# Shaping an antibody against a Pop8-like protein

Our target is a Pichia protein containing a domain like that of Pop8, a subunit of ribonucleases P and MRP. The site we are looking at is mostly helical, a hydrophobic patch bordered by charged residues.

Here is the target: MNESEWQLRVRNSQWYYFRLEFVSYKNVHPDPTTWKLSILKCLQQLRGVFGEAIDFDVLSNGTINDSETIVRVPFPDRQMFAECISAGDLCDLDGSIRVIGKSVSLQGVVTTKM

And here is our starting antibody Fv: VH: QVQLVESGPEMRKPGESLKISCKTSGYTSSLRAIAWVRQLPGKGLQWMGIILLDKGRIRYHPSVQGHVTMSTDSSLTTAYLQWSSLKASDTGIYYCARVSLLPSGFFYLDSWGQGTLVTVSS VL: DIQLTQSPDSLAVSLGERATINCKSSQSLLNSFNGKNSLAWYQHKSGQPPKLLFFWASSRASGVSDRFSGSGSGTDFTLTIDNLQAEDVALYYCQHSHYDTANFGQGTKLEIK

Backbone model:
Amino acid sequence: MNESEWQLRVRNSQWYYFRLEFVSYKNVHPDPTTWKLSILKCLQQLRGVFGEAIDFDVLSNGTINDSETIVRVPFPDRQMFAECISAGDLCDLDGSIRVIGKSVSLQGVVTTKM
Amino acid sequence: QVQLVESGPEMRKPGESLKISCKTSGYTSSLRAIAWVRQLPGKGLQWMGIILLDKGRIRYHPSVQGHVTMSTDSSLTTAYLQWSSLKASDTGIYYCARVSLLPSGFFYLDSWGQGTLVTVSS
Amino acid sequence: DIQLTQSPDSLAVSLGERATINCKSSQSLLNSFNGKNSLAWYQHKSGQPPKLLFFWASSRASGVSDRFSGSGSGTDFTLTIDNLQAEDVALYYCQHSHYDTANFGQGTKLEIK
Repeated sequence: MNESEWQLRVRNSQWYYFRLEFVSYKNVHPDPTTWKLSILKCLQQLRGVFGEAIDFDVLSNGTINDSETIVRVPFPDRQMFAECISAGDLCDLDGSIRVIGKSVSLQGVVTTKM
Repeated sequence: QVQLVESGPEMRKPGESLKISCKTSGYTSSLRAIAWVRQLPGKGLQWMGIILLDKGRIRYHPSVQGHVTMSTDSSLTTAYLQWSSLKASDTGIYYCARVSLLPSGFFYLDSWGQGTLVTVSS
Repeated sequence: DIQLTQSPDSLAVSLGERATINCKSSQSLLNSFNGKNSLAWYQHKSGQPPKLLFFWASSRASGVSDRFSGSGSGTDFTLTIDNLQAEDVALYYCQHSHYDTANFGQGTKLEIK
């Protein structure tokens, strides 16, 4: 994403950031596509079309480690997103998603662990 | 102020097609969710489904799945409800309503169109 | 699915008196996250669209007379109309939403005695 595209996106919406951990007995490390699909399924299962409508982004490369990722969510959707992830049964994966950090800024979620 | 203006009364015979409309205006939020609710003769209010105009997402109630189609126009301001083949049992009043969604996932219908009377008889 | 059962199916109340309409759900509507009940009430007068009266069981919608009140929690909810007026003649419905669907009670018809 070039700098002007990033600036335009920030001007049009405020984001909220979650740091997520995949917890598995099988040492599975989801790739970004698996993160996206698993989160979409959780949102769909708990809120139907309203969950499906949340425009979240899995930010590429959890530079933290292989079992974690950072997701950004439109600020108005942050509460619904959090409730779905916390209550969601991740039955299609051999594991669960845990929220280990959240912040209004990307830097805040990278440097802080819950 | 949200307003919903529905198309006028319709008379049809069984097997005919029909498309009714619900024009929306006055939205201040980015999520434009419209529900369809009907009242058949001698019955109470019945949920038919929901369309998210801006996102193109639709959820039909099982009782109308496959029998009706919900859609929107290119400007994403009008909701449509249509039948490819009407039945006499479709006779009733059809309301569109604005869905007000709360962060917890609870929603209610805070603005309603005037209703469209659909009469289907031989 | 959560079912809503209203009682009575109809009632007749004298002008100036109190009307009471009950709604019972098959499961608790109490949201453990915020402590509020996921129930709405509507008034449906002949020849008019339905009108929202309450959400969160007891939160009054804009333009609703303070003669109306909503109460209850869990599985039992009540709509109360004090000092009944002729214009209150209508059908009344409770409503719950789950996921992306809503369910209505069967309705209660209110008439002047």

Every structure and every verdict on binding here is computed, not measured. Residues are numbered sequentially along each chain.

At the outset, heavy-chain Leu31, Ile50, Leu52, Val99, Leu101 and Phe107 gather around target Phe50, while light-chain Asp100 hydrogen-bonds to the backbone of target Val49. Each round makes substitutions in the best design so far, the incumbent, and is judged against it.

## Round 1: heavy-chain P103N, light-chain D100E

We begin with heavy-chain P103N and light-chain D100E, and predicted binding is reduced. In the incumbent, the proline rests on target Gln79 and the aspartate lies against target Gly48, Val49 and Phe50. Glutamate may be too long for that backbone hydrogen bond, but the variant cannot be placed reliably, so we cannot check.

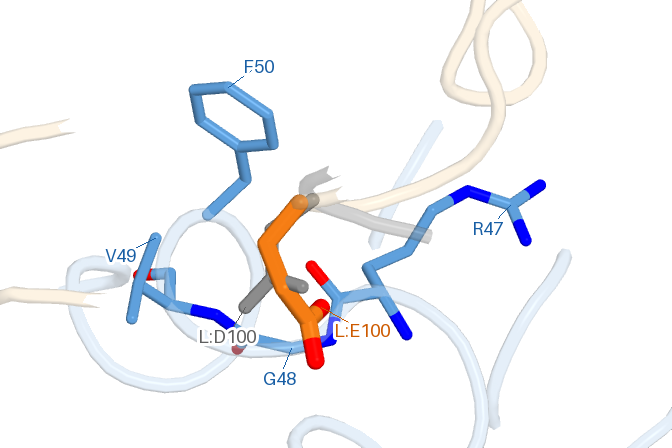
Light-chain D100E is laid onto the earlier pose, with the old side chain gray, the new one orange and target Arg47 through Phe50 blue. Only one of the repeated predictions is pictured each time, with dashes for its possible hydrogen bonds; some don't hold up in repeat predictions, and the text doesn't count them.

## Round 2: heavy-chain R57T, light-chain D100N

Heavy-chain R57T with light-chain D100N ranks worse. Threonine cannot keep the arginine's salt bridge to target Glu52, and asparagine takes the charge off the group bonding to target Val49. Either loss could matter, though the new arrangement is uncertain.

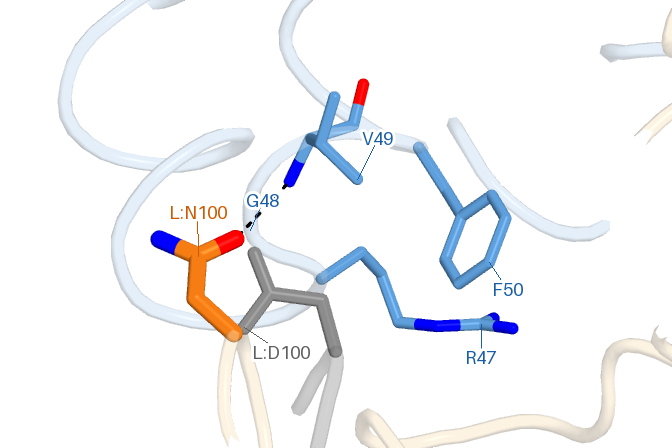
Light-chain D100N appears beside target Arg47, Gly48, Val49 and Phe50.

## Round 3: heavy-chain L102W, light-chain D100E

Pairing heavy-chain L102W with light-chain D100E is predicted to weaken binding. The leucine has no steady target contact, and we get no dependable picture of the tryptophan. Suspicion falls on replacing the aspartate, the common thread so far, although it never changes alone.

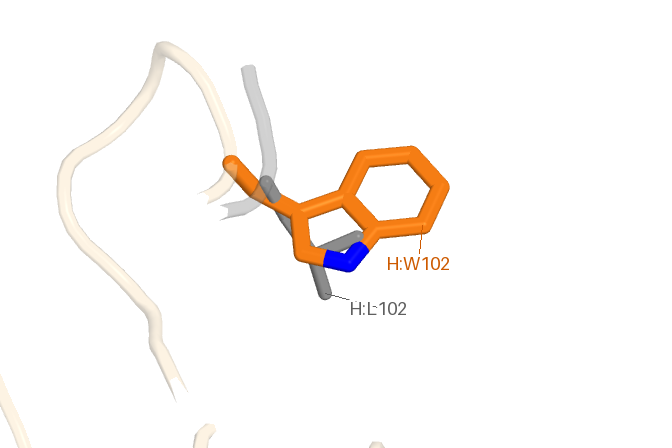
Heavy-chain L102W is laid onto the earlier pose, with no target residue near enough to draw.

## Round 4: heavy-chain L52I and F107M, light-chain F33Y

With heavy-chain L52I and F107M plus light-chain F33Y, the design ranks worse. Both original heavy-chain residues touch target Phe50, and the light-chain phenylalanine meets target Glu83. Reshaping the pocket around Phe50 may be costly, but without a trustworthy pose we cannot assign blame.

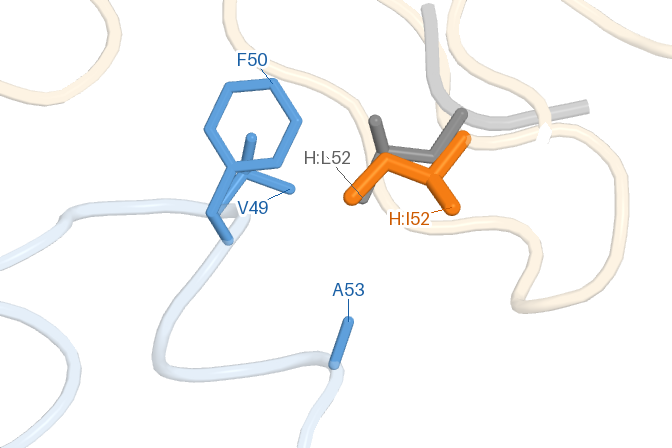
Heavy-chain L52I is shown with target Val49, Phe50 and Ala53.

## Round 5: heavy-chain K55Y, light-chain F33L

Next come heavy-chain K55Y and light-chain F33L, which reduce predicted binding. The lysine leans on target Ala53 and pairs with target Asp55. Tyrosine cannot supply that charge, and leucine offers target Glu83 less surface than phenylalanine. Both are plausible causes, but the variant's contacts are unresolved.

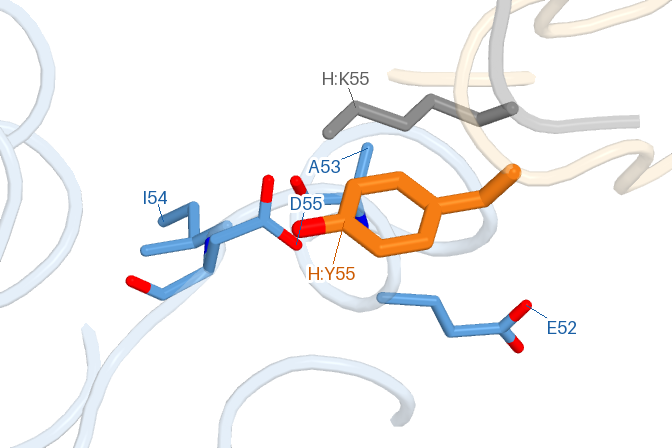
Heavy-chain K55Y is overlaid on the earlier pose near target Glu52, Ala53, Ile54 and Asp55.

## Round 6: heavy-chain I50G and L101I, light-chain D100T

Heavy-chain I50G and L101I, together with light-chain D100T, rank worse. All the original residues contact target Phe50, and the leucine also reaches target Met80. No clear pose emerges. Glycine may leave a cavity, and threonine may be a poor stand-in for the aspartate's carboxylate.

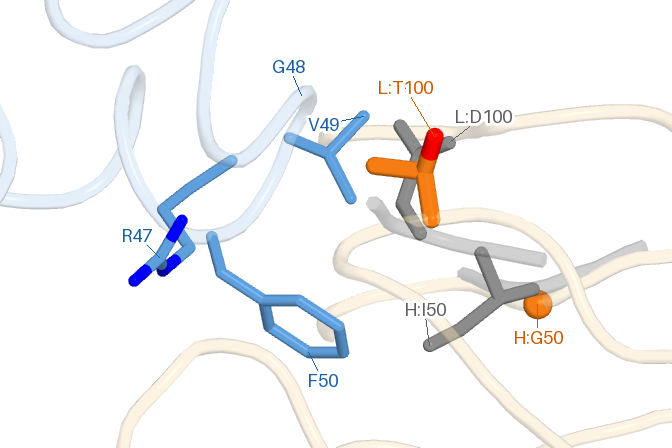
Light-chain D100T and heavy-chain I50G are laid onto the earlier pose beside target Arg47 through Phe50.

## Round 7: heavy-chain I50T, light-chain Y99W

Heavy-chain I50T and light-chain Y99W leave predicted binding essentially unchanged. The pose shifts, and the tryptophan meets target Arg47 and Met80, whereas the tyrosine touches Leu46. Target Phe50 loses heavy-chain positions 50 and 107 but gains heavy-chain Ala33, and heavy-chain Arg59 loses its salt bridge to target Glu52. Perhaps gains and losses cancel. The starting design remains our incumbent.

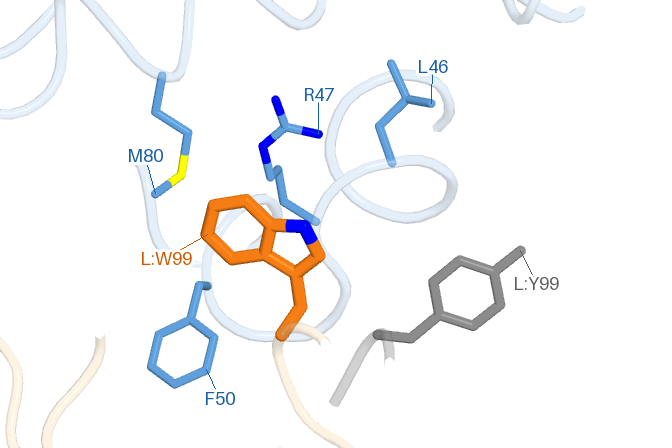
Light-chain Y99W is shown in the new pose, old binder overlaid, with target Leu46, Arg47, Phe50 and Met80.

## Round 8: heavy-chain L31N and R59H

Now we try heavy-chain L31N and R59H, and predicted binding is improved. Where the leucine presses on target Phe50, the asparagine only grazes Phe50, Asp77 and Met80. The histidine keeps contact with target Val49 but gives up the bridge to Glu52.

Those local losses hardly explain a gain, so the answer may lie in the accompanying shift of pose. Heavy-chain Ala33 reaches target Phe50, heavy-chain Lys55 switches its salt bridge from target Asp55 to Asp77, and heavy-chain Arg57 moves onto target Ala53. We carry both substitutions forward.

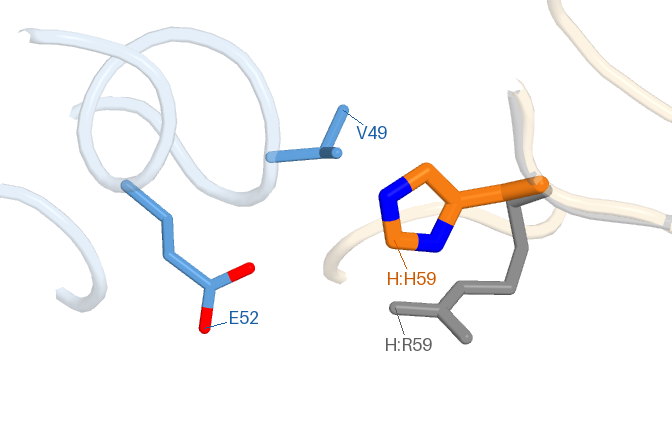
Heavy-chain R59H is shown in the new pose, old binder overlaid, with target Val49 and Glu52.

## Round 9: heavy-chain L52I, light-chain Y99G

Heavy-chain L52I with light-chain Y99G ranks far worse. In the new incumbent, the leucine covers target Val49 and Phe50, while the tyrosine lies against target Gln44, Gly48, Val49 and Glu52, hydrogen-bonding to Glu52 and the Val49 backbone. Removing its ring might unsettle this particular arrangement, but the variant's position is too uncertain to say.

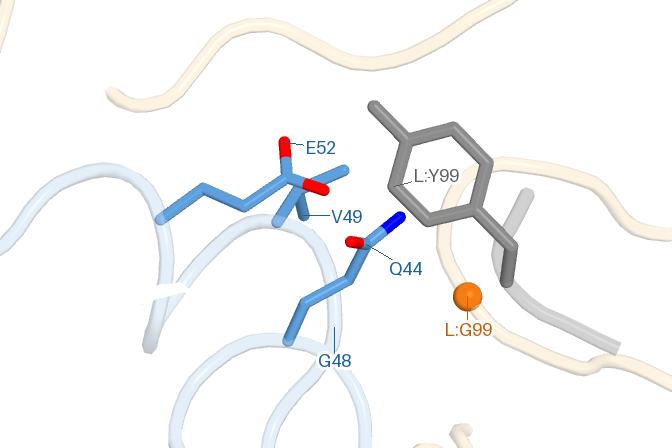
Light-chain Y99G appears with target Gln44, Gly48, Val49 and Glu52.

## Round 10: heavy-chain I50E and L101R

Heavy-chain I50E and L101R are predicted to weaken binding greatly. Both original side chains sit against target Phe50, with the leucine also touching target Arg47. We have no reliable new pose, but burying charges in a hydrophobic pocket is probably expensive.

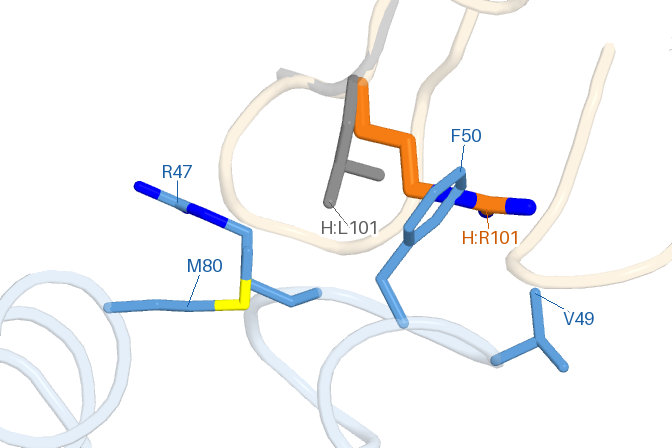
Heavy-chain L101R is laid onto the earlier pose among target Arg47, Val49, Phe50 and Met80.

## Round 11: heavy-chain H59R and Y108V, light-chain Y99G

Heavy-chain H59R and Y108V join light-chain Y99G, and the design ranks far better. The restored arginine stays on target Val49 and regains the salt bridge to Glu52. Neither residue at heavy-chain 108 makes steady contact, and the glycine only brushes the target.

Around them, hydrogen bonds involving backbone form between heavy-chain Leu102 and target Arg47, heavy-chain Ser104 and target Glu83, and light-chain His98 and target Gln45. Some contacts go, including Ser104's bond to target Leu46 and a bridge from heavy-chain Arg57 to target Asp55.

Glycine may let the loops settle differently, yet it also features in round 9, so its effect seems to depend on its company. All three substitutions enter the incumbent.

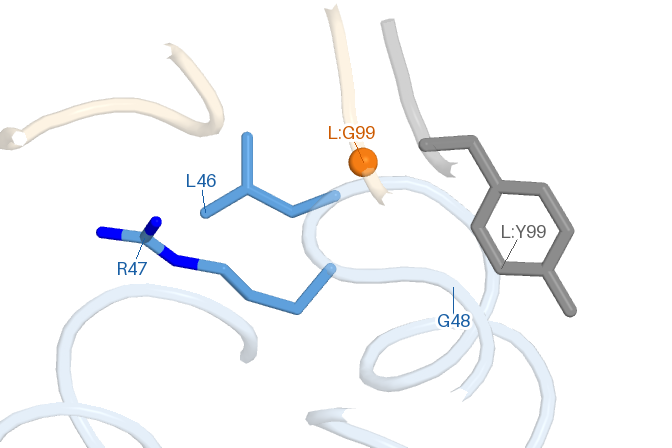
Light-chain Y99G is shown in the new pose, old binder overlaid, beside target Leu46, Arg47 and Gly48.

## Round 12: heavy-chain A33V and L52F, light-chain D100S

With heavy-chain A33V and L52F and light-chain D100S, predicted binding is sharply reduced. The alanine and leucine already touch target Phe50, so larger residues may crowd it, while serine may fall short of the target Val49 backbone. These remain inferences, since the variant has no well-defined placement.

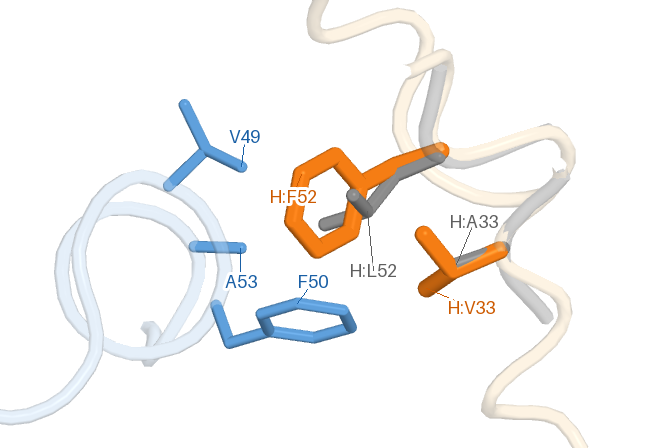
Heavy-chain L52F and A33V are laid onto the earlier pose by target Val49, Phe50 and Ala53.

## Round 13: heavy-chain L52I and R57A

Heavy-chain L52I and R57A are predicted to strengthen binding. Isoleucine preserves the packing against target Val49 and Phe50. Alanine gives up the arginine's hydrogen bond to the target Glu52 backbone and merely skims Val49 and Ala53, while heavy-chain Asn31 now settles onto target Phe50.

Trimming the arginine may allow a closer fit. Remember that L52I also appears in two losing combinations, so we cannot credit it alone. We keep both substitutions.

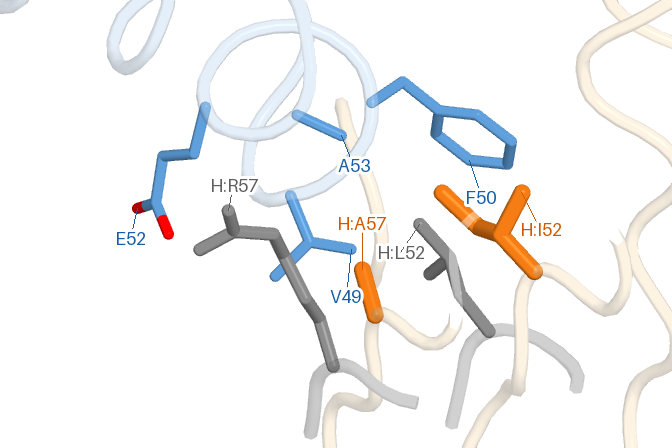
Heavy-chain L52I and R57A appear with target Val49, Phe50, Glu52 and Ala53.

## Round 14: heavy-chain N31Q and I58S, light-chain G99R

Heavy-chain N31Q and I58S with light-chain G99R rank far worse. The glutamine loosens the contact with target Phe50, and heavy-chain position 58 stays marginal. The arginine lies against target Gln45 and Leu46 and bonds to the Gln45 backbone, just as light-chain His98 loses its hold on both. That apparent displacement may be a poor trade.

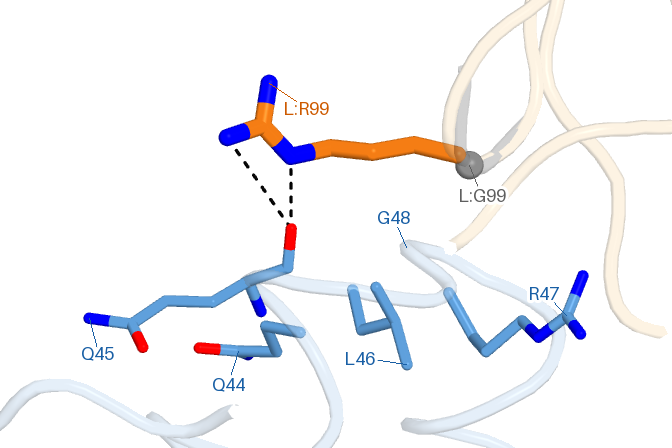
Light-chain G99R is shown alongside target Gln44 through Gly48.

## Round 15: heavy-chain I50L, L101Q and S104N

Heavy-chain I50L, L101Q and S104N greatly reduce predicted binding. The original isoleucine and leucine flank target Phe50, and the serine has a backbone hydrogen bond with target Glu83. Altered shape and added polarity around Phe50 could be responsible, though the new contacts cannot be read with confidence.

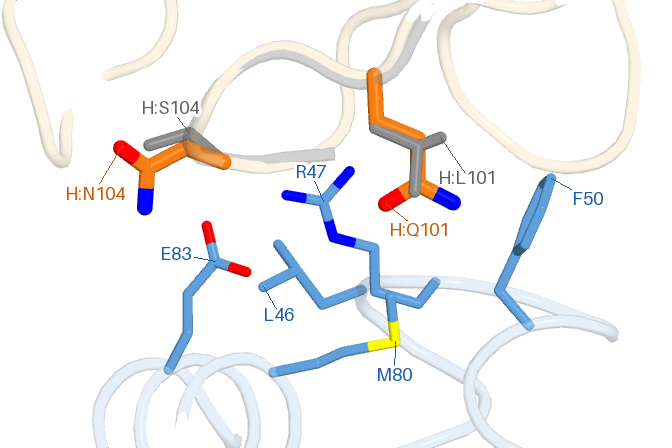
Heavy-chain L101Q and S104N are laid onto the earlier pose with target Leu46, Arg47, Phe50, Met80 and Glu83.

## What this target wants

The overall best design comes from round 13. It ranks far better than the start and has a confidently predicted interface. It carries heavy-chain L31N, L52I, R57A and Y108V and light-chain Y99G, with heavy-chain position 59 back at arginine.

Here is its sequence: VH: QVQLVESGPEMRKPGESLKISCKTSGYTSSNRAIAWVRQLPGKGLQWMGIIILDKGAIRYHPSVQGHVTMSTDSSLTTAYLQWSSLKASDTGIYYCARVSLLPSGFFVLDSWGQGTLVTVSS VL: DIQLTQSPDSLAVSLGERATINCKSSQSLLNSFNGKNSLAWYQHKSGQPPKLLFFWASSRASGVSDRFSGSGSGTDFTLTIDNLQAEDVALYYCQHSHGDTANFGQGTKLEIK

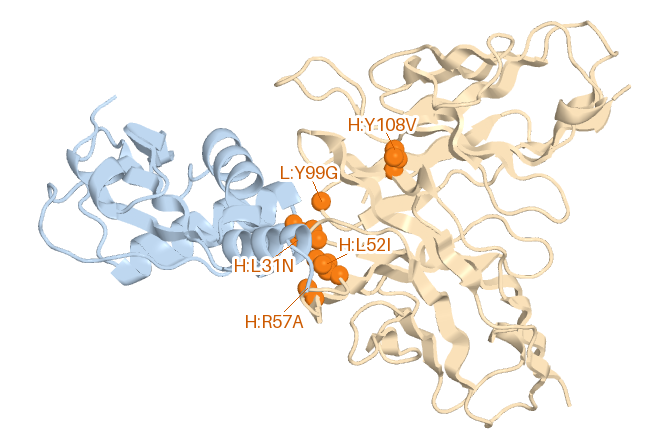
The final complex shows the target in pale blue, the binder in pale orange and side chains that differ from the start as orange spheres.

So what do the predictions favor? First comes a snug, largely hydrophobic pocket for target Phe50, built from heavy-chain Ala33, Ile50, Ile52 and Leu101 and joined by Asn31. Next comes aspartate at light-chain 100, bonding to the target Val49 backbone. Every variant replacing it ranks worse, though always with other substitutions present.

Around that core, they favor heavy-chain Lys55 pairing with target Asp77, heavy-chain Arg59 resting on target Val49, and hydrogen bonds from heavy-chain Leu102 and Ser104 and light-chain His98 to target Arg47, Glu83 and Gln45, respectively. Small residues suit heavy-chain 57 and light-chain 99 in this setting.

The predictions argue against charge or extra bulk in the Phe50 pocket, and against crowding out light-chain His98. They also favor judging substitutions in combination: heavy-chain L52I and light-chain Y99G rank far worse together in one background, yet both belong to the best design.